Interviewer: An arginine stands out among the small and oily side chains at this site on our target, a DUF35 domain-containing protein from Actinomycetaceae. The target sequence is: MATPVWVTGDIIAITYPGAPGGNGAHTPEVRIAVETTAGLLTLIFQGRRTIDCVRVGDRIRARIVPLRRRGVLVAYNPEYIVL

The starting nanobody is: QVQLQESGGGLVQAGGSLRLSCVASGRTLDNFYMVWFRQAPGKERKFVAAIHLGIAGYAESVKGRFTISRDNAKNTVHLQMNSLKPEDTAVYYCHSFHFKEYLHYWGKGTQVTVSS

This is the structural model for those sequences.
């Protein structure tokens, strides 16, 4: 059983779902890149086209179960607090 | 084999300006996020600025003083640093990443020293 942990870092990028190519044919997602002391973290919010009150340069605290892909931490639909 | 190389660092007096460059080689990085970080002695590395597809973002401490820009034809990103303060003294690193490919690259850094 994986134990969730809180990580904190700087938001360095946010990518929203693209407009073209069969919109609605795929689940939309928002991705947020966060630079942390443990390295790069990608937060993936599935089923959303937008996410409120976050912008590049903000600090963010996210509750994640660590998962790595090519050395990058990845978390799906985490709880978070913008600081 | 992708490499990022920073240049343009140096010693400048407070209130002065510097322009940093980061040149990518080994592939084009047109769709990558290009990011500047800095690390002061004894401190953690901190976000400075990022740019992707013409959209730029900045750390609050540099907003209004620093401008990130990108020249895709030269595979280069720039950081124009104006109104420099001693607290801007750091090694500045260029970073590049692609969200969906999970590829990321780091430069070796360039020293910026701002004297009072």
């Amino acid at each position: 059983m994986a134990t969730p942990v809180w990580v904190t870092g700087d938001i360095i990028a946010i990518t929203y779902p693209g407009a073209p190519g069969g919109n609605g044919a795929h689940t939309p997602e928002v991705r947020i890149a966060v630079e942390t002391t443990a390295g790069l973290l990608t937060l993936i919010f599935q089923g959303r086209r937008t996410i409120d009150c976050v912008r590049v340069g903000d600090r963010i605290r996210a509750r994640i179960v660590p998962l790595r892909r090519r050395g990058v931490l990845v978390a799906y639909n985490p709880e978070y607090i913008v600081l | 084999q992708v490499q990022l190389q920073e240049s343009g660092g140096g010693l400048v007096q407070a209130g002065g300006s510097l322009r940093l460059s980061c040149v990518a080689s080994g592939r084009t990085l047109d769709n990558f996020y290009m990011v500047w970080f800095r690390q002061a002695p004894g401190k953690e590395r901190k976000f400075v600025a990022a740019i992707h597809l013409g959209i730029a973002g900045y750390a609050e401490s540099v907003k209004g003083r620093f401008t990130i820009s990108r020249d895709n034809a030269k595979n280069t990103v720039h950081l124009q640093m104006n109104s420099l303060k001693p607290e801007d003294t750091a090694v500045y690193y260029c970073h590049s990443f692609h969200f969906k490919e999970y590829l990321h690259y780091w430069g070796k850094g360039t020293q910026v020293t701002v004297s009072s």

How does it sit?

Designer: Its CDR3 and framework lie across the target's strands, around that arginine, R31, and nearby I12 and A13. Numbering is sequential along each chain, not by antibody convention. Every structure and outcome here is computed, not measured.

Interviewer: Does F to E at position 97 bind more tightly or more loosely?

Designer: More loosely, by prediction. In CDR3, F97 rests on the target's I12, A13, A33 and L40, and the mutant has no reliable pose. That greasy patch probably cannot compensate for burying a charge.

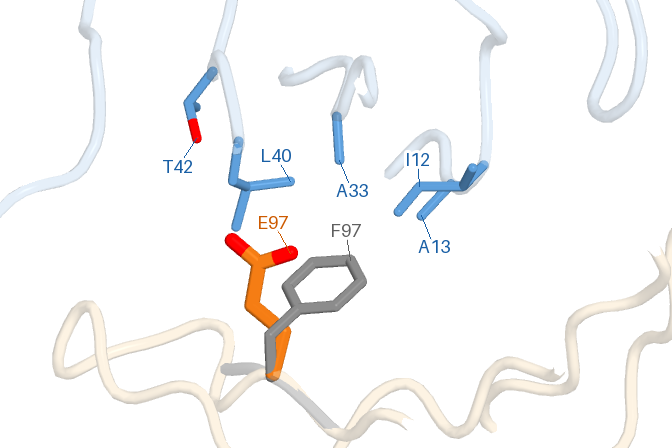
F to E at 97, overlaid on the earlier pose near target I12, A13, A33 and L40, with the old side chain gray, the new orange and the target blue. Dashes in these pictures mark polar contacts in a single prediction; the description keeps to bonds found in a majority of the models.

Interviewer: Are D to S at position 30 and I to T at position 55 likely to gain or lose affinity?

Designer: Likely to gain, and both carry forward. Neither site, in CDR1 and CDR2 respectively, holds a steady contact before or after. Framework W106 newly meets the target's E35, but the effect seems indirect, and neither mutation can take sole credit.

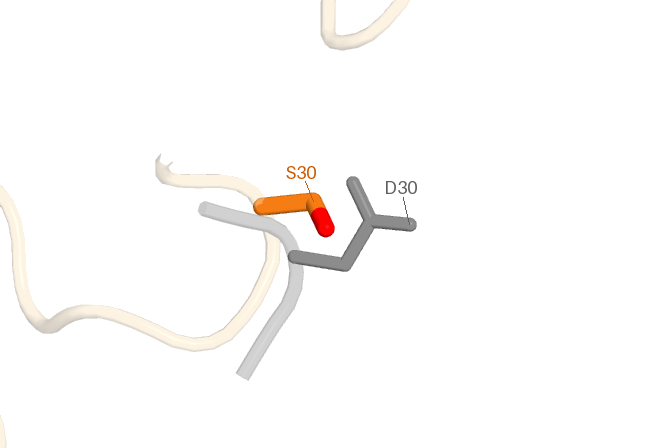
D to S at 30, with no target residue close enough to draw.

Interviewer: How would F to A at position 99 change engagement?

Designer: It weakens predicted engagement. F99, in CDR3, spans the target's A13, T15, R31, I32, A33 and T42. Alanine gives no dependable pose, presumably because a methyl group cannot cover that surface.

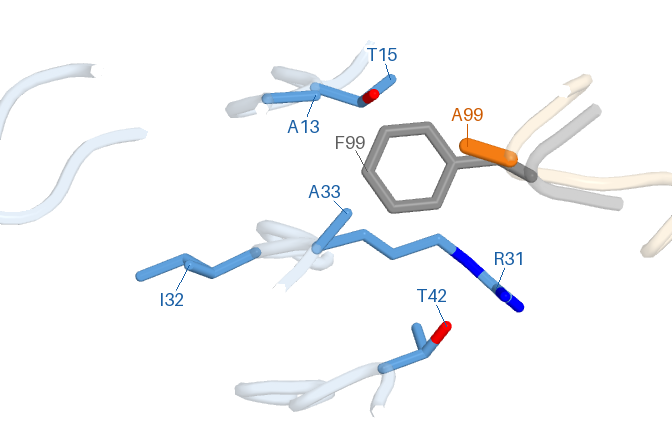
F to A at 99, beside target A13, T15, R31, I32, A33 and T42.

Interviewer: What follows from F to Y at position 99 with Y to W at position 102?

Designer: Decline, and a large predicted one. Y102, also in CDR3, hydrogen-bonds to the target's R31 and lies against R69, R70, V72 and V74. The mutant's placement is uncertain. Both side chains grow and may crowd the site, but either could be responsible.

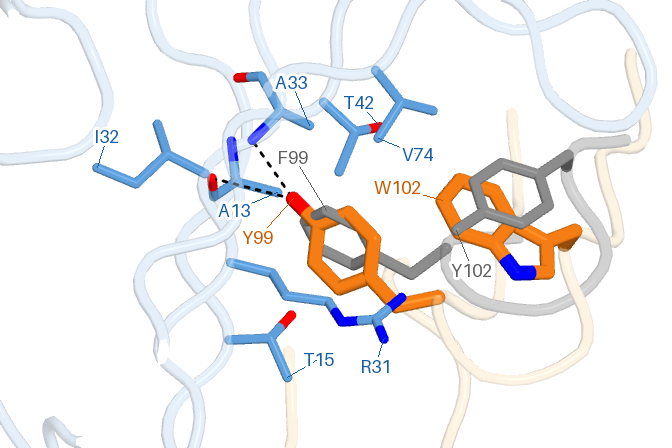
F to Y at 99 and Y to W at 102, near target A13, R31, T42 and V74.

Interviewer: Any benefit from V to L at position 35?

Designer: None, it's a major predicted liability. The binder's V35, in CDR1, touches the target's I12, and leucine leaves no convincing pose. I infer that there is little room for a longer side chain, even an oily one.

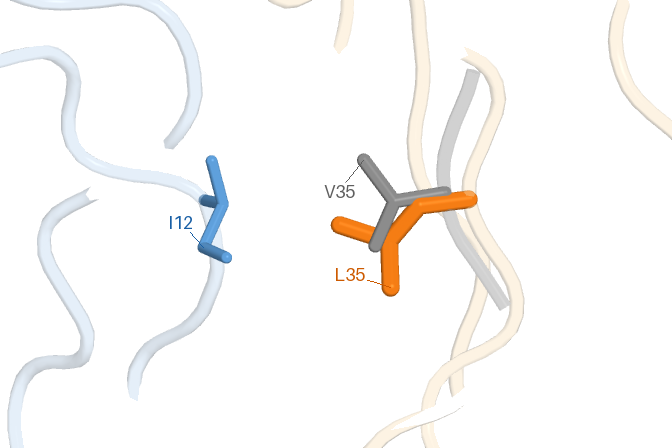
V to L at 35, beside target I12.

Interviewer: Would H to W at position 104 mature affinity?

Designer: No, it erodes predicted affinity. H104, in CDR3, leans on the target's V72. With tryptophan the complex is poorly defined, perhaps because the double ring is too bulky.

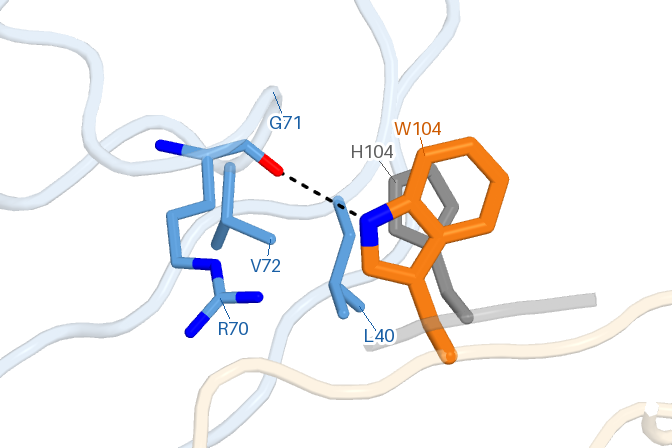
H to W at 104, near target L40, R70, G71 and V72.

Interviewer: Is H to Q at position 104 tighter or looser than the best design so far?

Designer: Much tighter, by prediction, so it stays. Glutamine lies against the target's L40 instead of V72, and framework K46 gains a salt bridge to the target's D10. A slim, flexible side chain may let the binder settle better than either ring does.

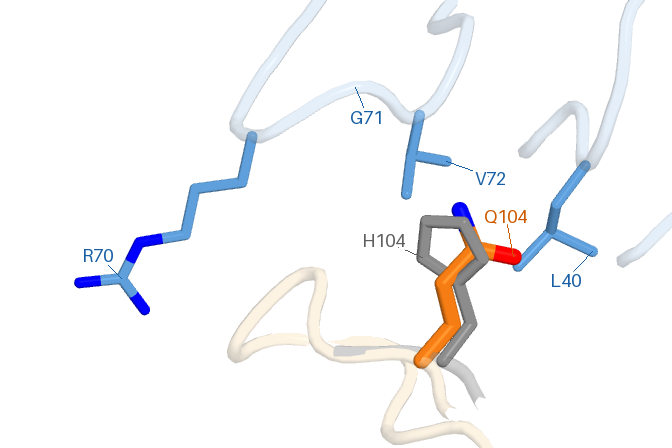
H to Q at 104, near target L40, R70, G71 and V72.

Interviewer: Should G to N at position 57 gain or lose affinity?

Designer: A gain is expected, and it carries forward. The binder's glycine, in CDR2, only grazes the target's V56, whereas asparagine rests against it. The added side chain plausibly fills a gap.

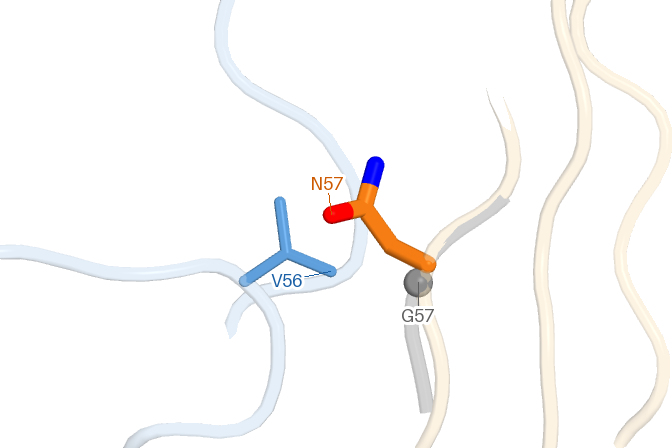
G to N at 57, beside target V56.

Interviewer: What do H to S at position 98 and K to D at position 100 do to engagement?

Designer: Predicted engagement hardly changes, so neither is kept. In CDR3, position 98 has no lasting contact either way. K100 touches the target's N23 and hydrogen-bonds to its backbone, but also lies against the like-charged R31. Aspartate merely brushes the target's G22. Meanwhile the binder's H95 reaches target L40, and its Y102 and Q104 bond to the backbone of target G71. Gains and losses may cancel.

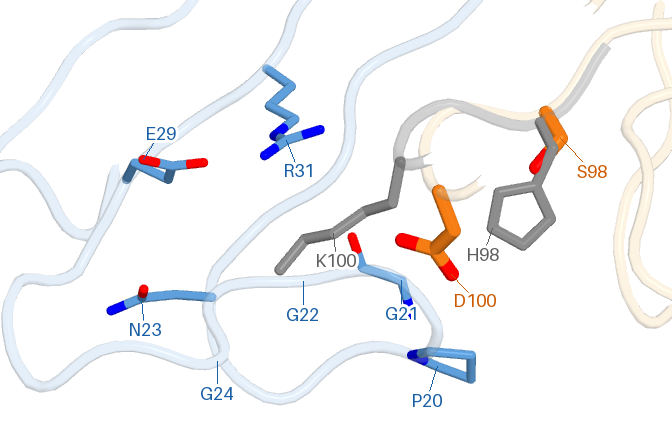
K to D at 100 and H to S at 98, near target G22, N23 and R31.

Interviewer: Briefly, the consequence of Y to H at position 33?

Designer: Essentially none is predicted, and tyrosine stays. Either ring at this CDR1 position sits on the target's A13, which may be all that is needed. The binder's V35 regains contact with target I12, without evident benefit.

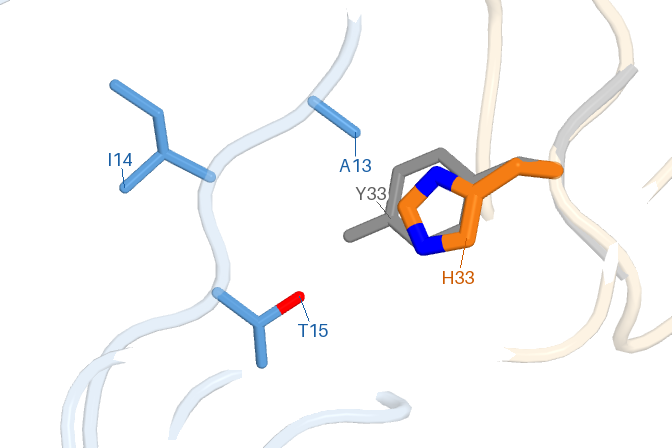
Y to H at 33, beside target A13, I14 and T15.

Interviewer: Any benefit from pairing Y to H at position 33 with K to D at position 100?

Designer: No predicted benefit, no harm, and neither is kept. Histidine still covers the target's A13, and aspartate now forms a salt bridge with R31. But the lysine's contacts with N23 disappear, as do hydrogen bonds to R31 from Y102 and the F99 backbone. The bridge seems only to replace what is lost.

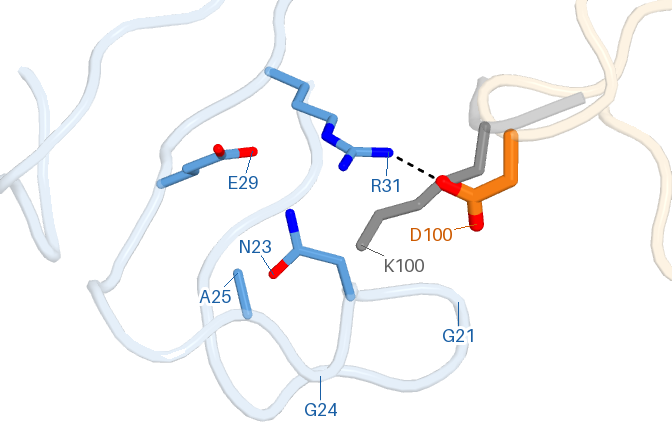
K to D at 100, near target N23, E29 and R31.

Interviewer: Is F to H at position 99 an affinity-maturing change?

Designer: No, predicted affinity falls sharply. Histidine retains most of phenylalanine's contacts, loses the target's T42, and adds hydrogen bonds to T15 and the A33 backbone. The binder's Y33 also bonds to T15. Those bonds apparently cannot make up for a larger, nonpolar ring, perhaps because burying polar atoms means stripping away their water.

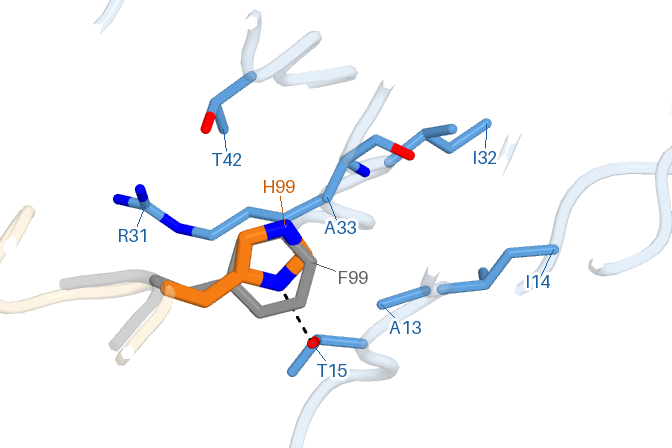
F to H at 99, beside target A13, T15, R31, A33 and T42.

Interviewer: Tighter or looser with T to N at position 28?

Designer: Neither, it is predicted to bind about as well, and threonine remains. Neither side chain at this CDR1 position steadily touches the target.

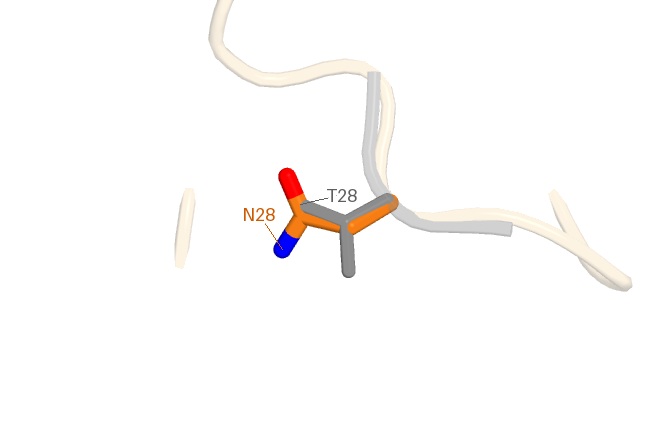
T to N at 28, with no target residue within drawing range.

Interviewer: Is Y to E at position 102 likely to gain or lose affinity?

Designer: Likely to lose a great deal. Tyrosine here bonds to the target's R31 and nestles against R69, V72 and V74. Glutamate might seem suited to the arginines, yet no trustworthy pose emerges. The ring's fit against the valines probably matters more than an opposite charge.

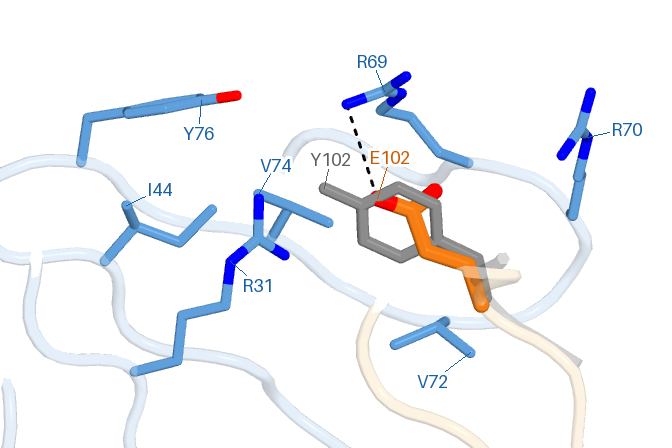
Y to E at 102, near target R31, R69, V72 and V74.

Interviewer: How does engagement change with Y to D at position 33 plus Y to E at position 102?

Designer: It weakens greatly in the prediction. The rings that covered the target's A13 and its V72 and V74 are gone, and the pose is unresolved. The mutation at 102 is very damaging alone, so this says little about aspartate at 33.

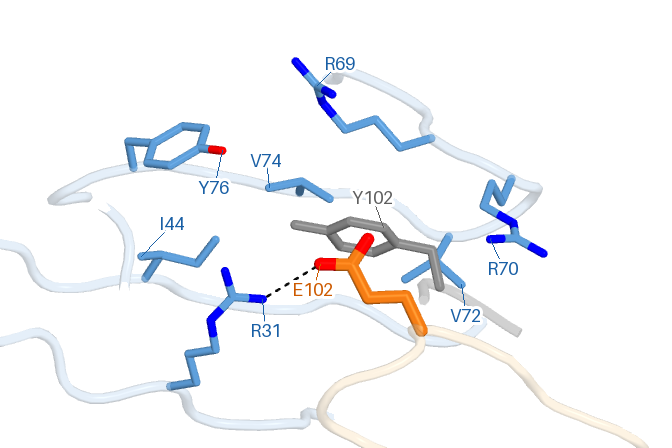
Y to E at 102 in the double mutant, near target R31, R69, V72 and V74.

Interviewer: And the consequence of G to S at position 54?

Designer: None to speak of in the prediction, so glycine stays. Neither residue at this CDR2 position keeps contact with the target.

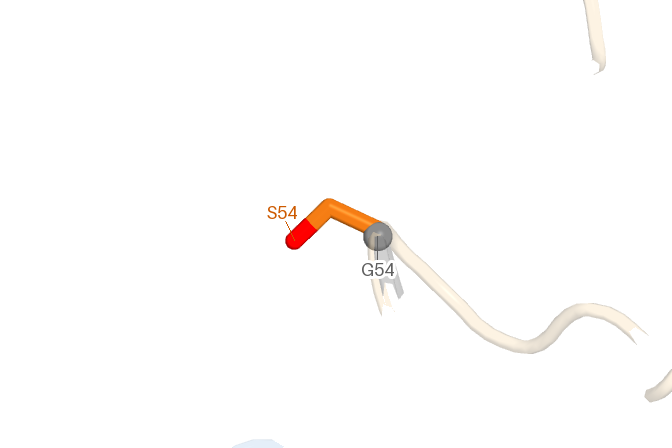
G to S at 54, with no target residue near enough to show.

Interviewer: Which design is best overall?

Designer: The one with D to S at position 30, I to T at position 55, G to N at position 57 and H to Q at position 104. Its modelled interface is confident, and it is predicted to bind far better than the start. Its sequence is: QVQLQESGGGLVQAGGSLRLSCVASGRTLSNFYMVWFRQAPGKERKFVAAIHLGTANYAESVKGRFTISRDNAKNTVHLQMNSLKPEDTAVYYCHSFHFKEYLQYWGKGTQVTVSS

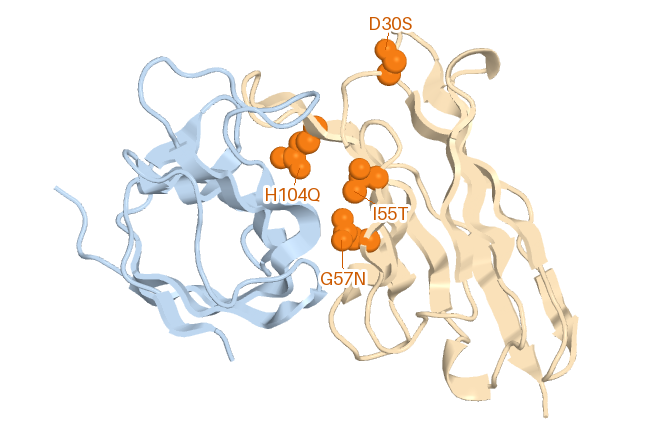
The final complex, target pale blue and binder pale orange, with side chains that differ from the start as orange spheres.

Interviewer: What does this target want from a binder?

Designer: The predictions favor an aromatic core in CDR3: F97 over the target's I12 and L40, F99 between its A13, R31 and T42, and Y102 against its R31, V72 and V74. Around that, they favor a compact valine at binder position 35, slim glutamine at 104 and asparagine at 57, with serine at 30 and threonine at 55 as a pair. Position 33 accepts tyrosine or histidine, and 100 appears to tolerate either charge.

In the modelled framework, F37 and F47 cover the target's I12, while E44, R45 and K46 pair with its R59, E35 and D10, though no mutant tests these directly. The predictions argue against extra bulk at 35 or 104, and against trading the core rings for small, polar or charged side chains, even where new hydrogen bonds form.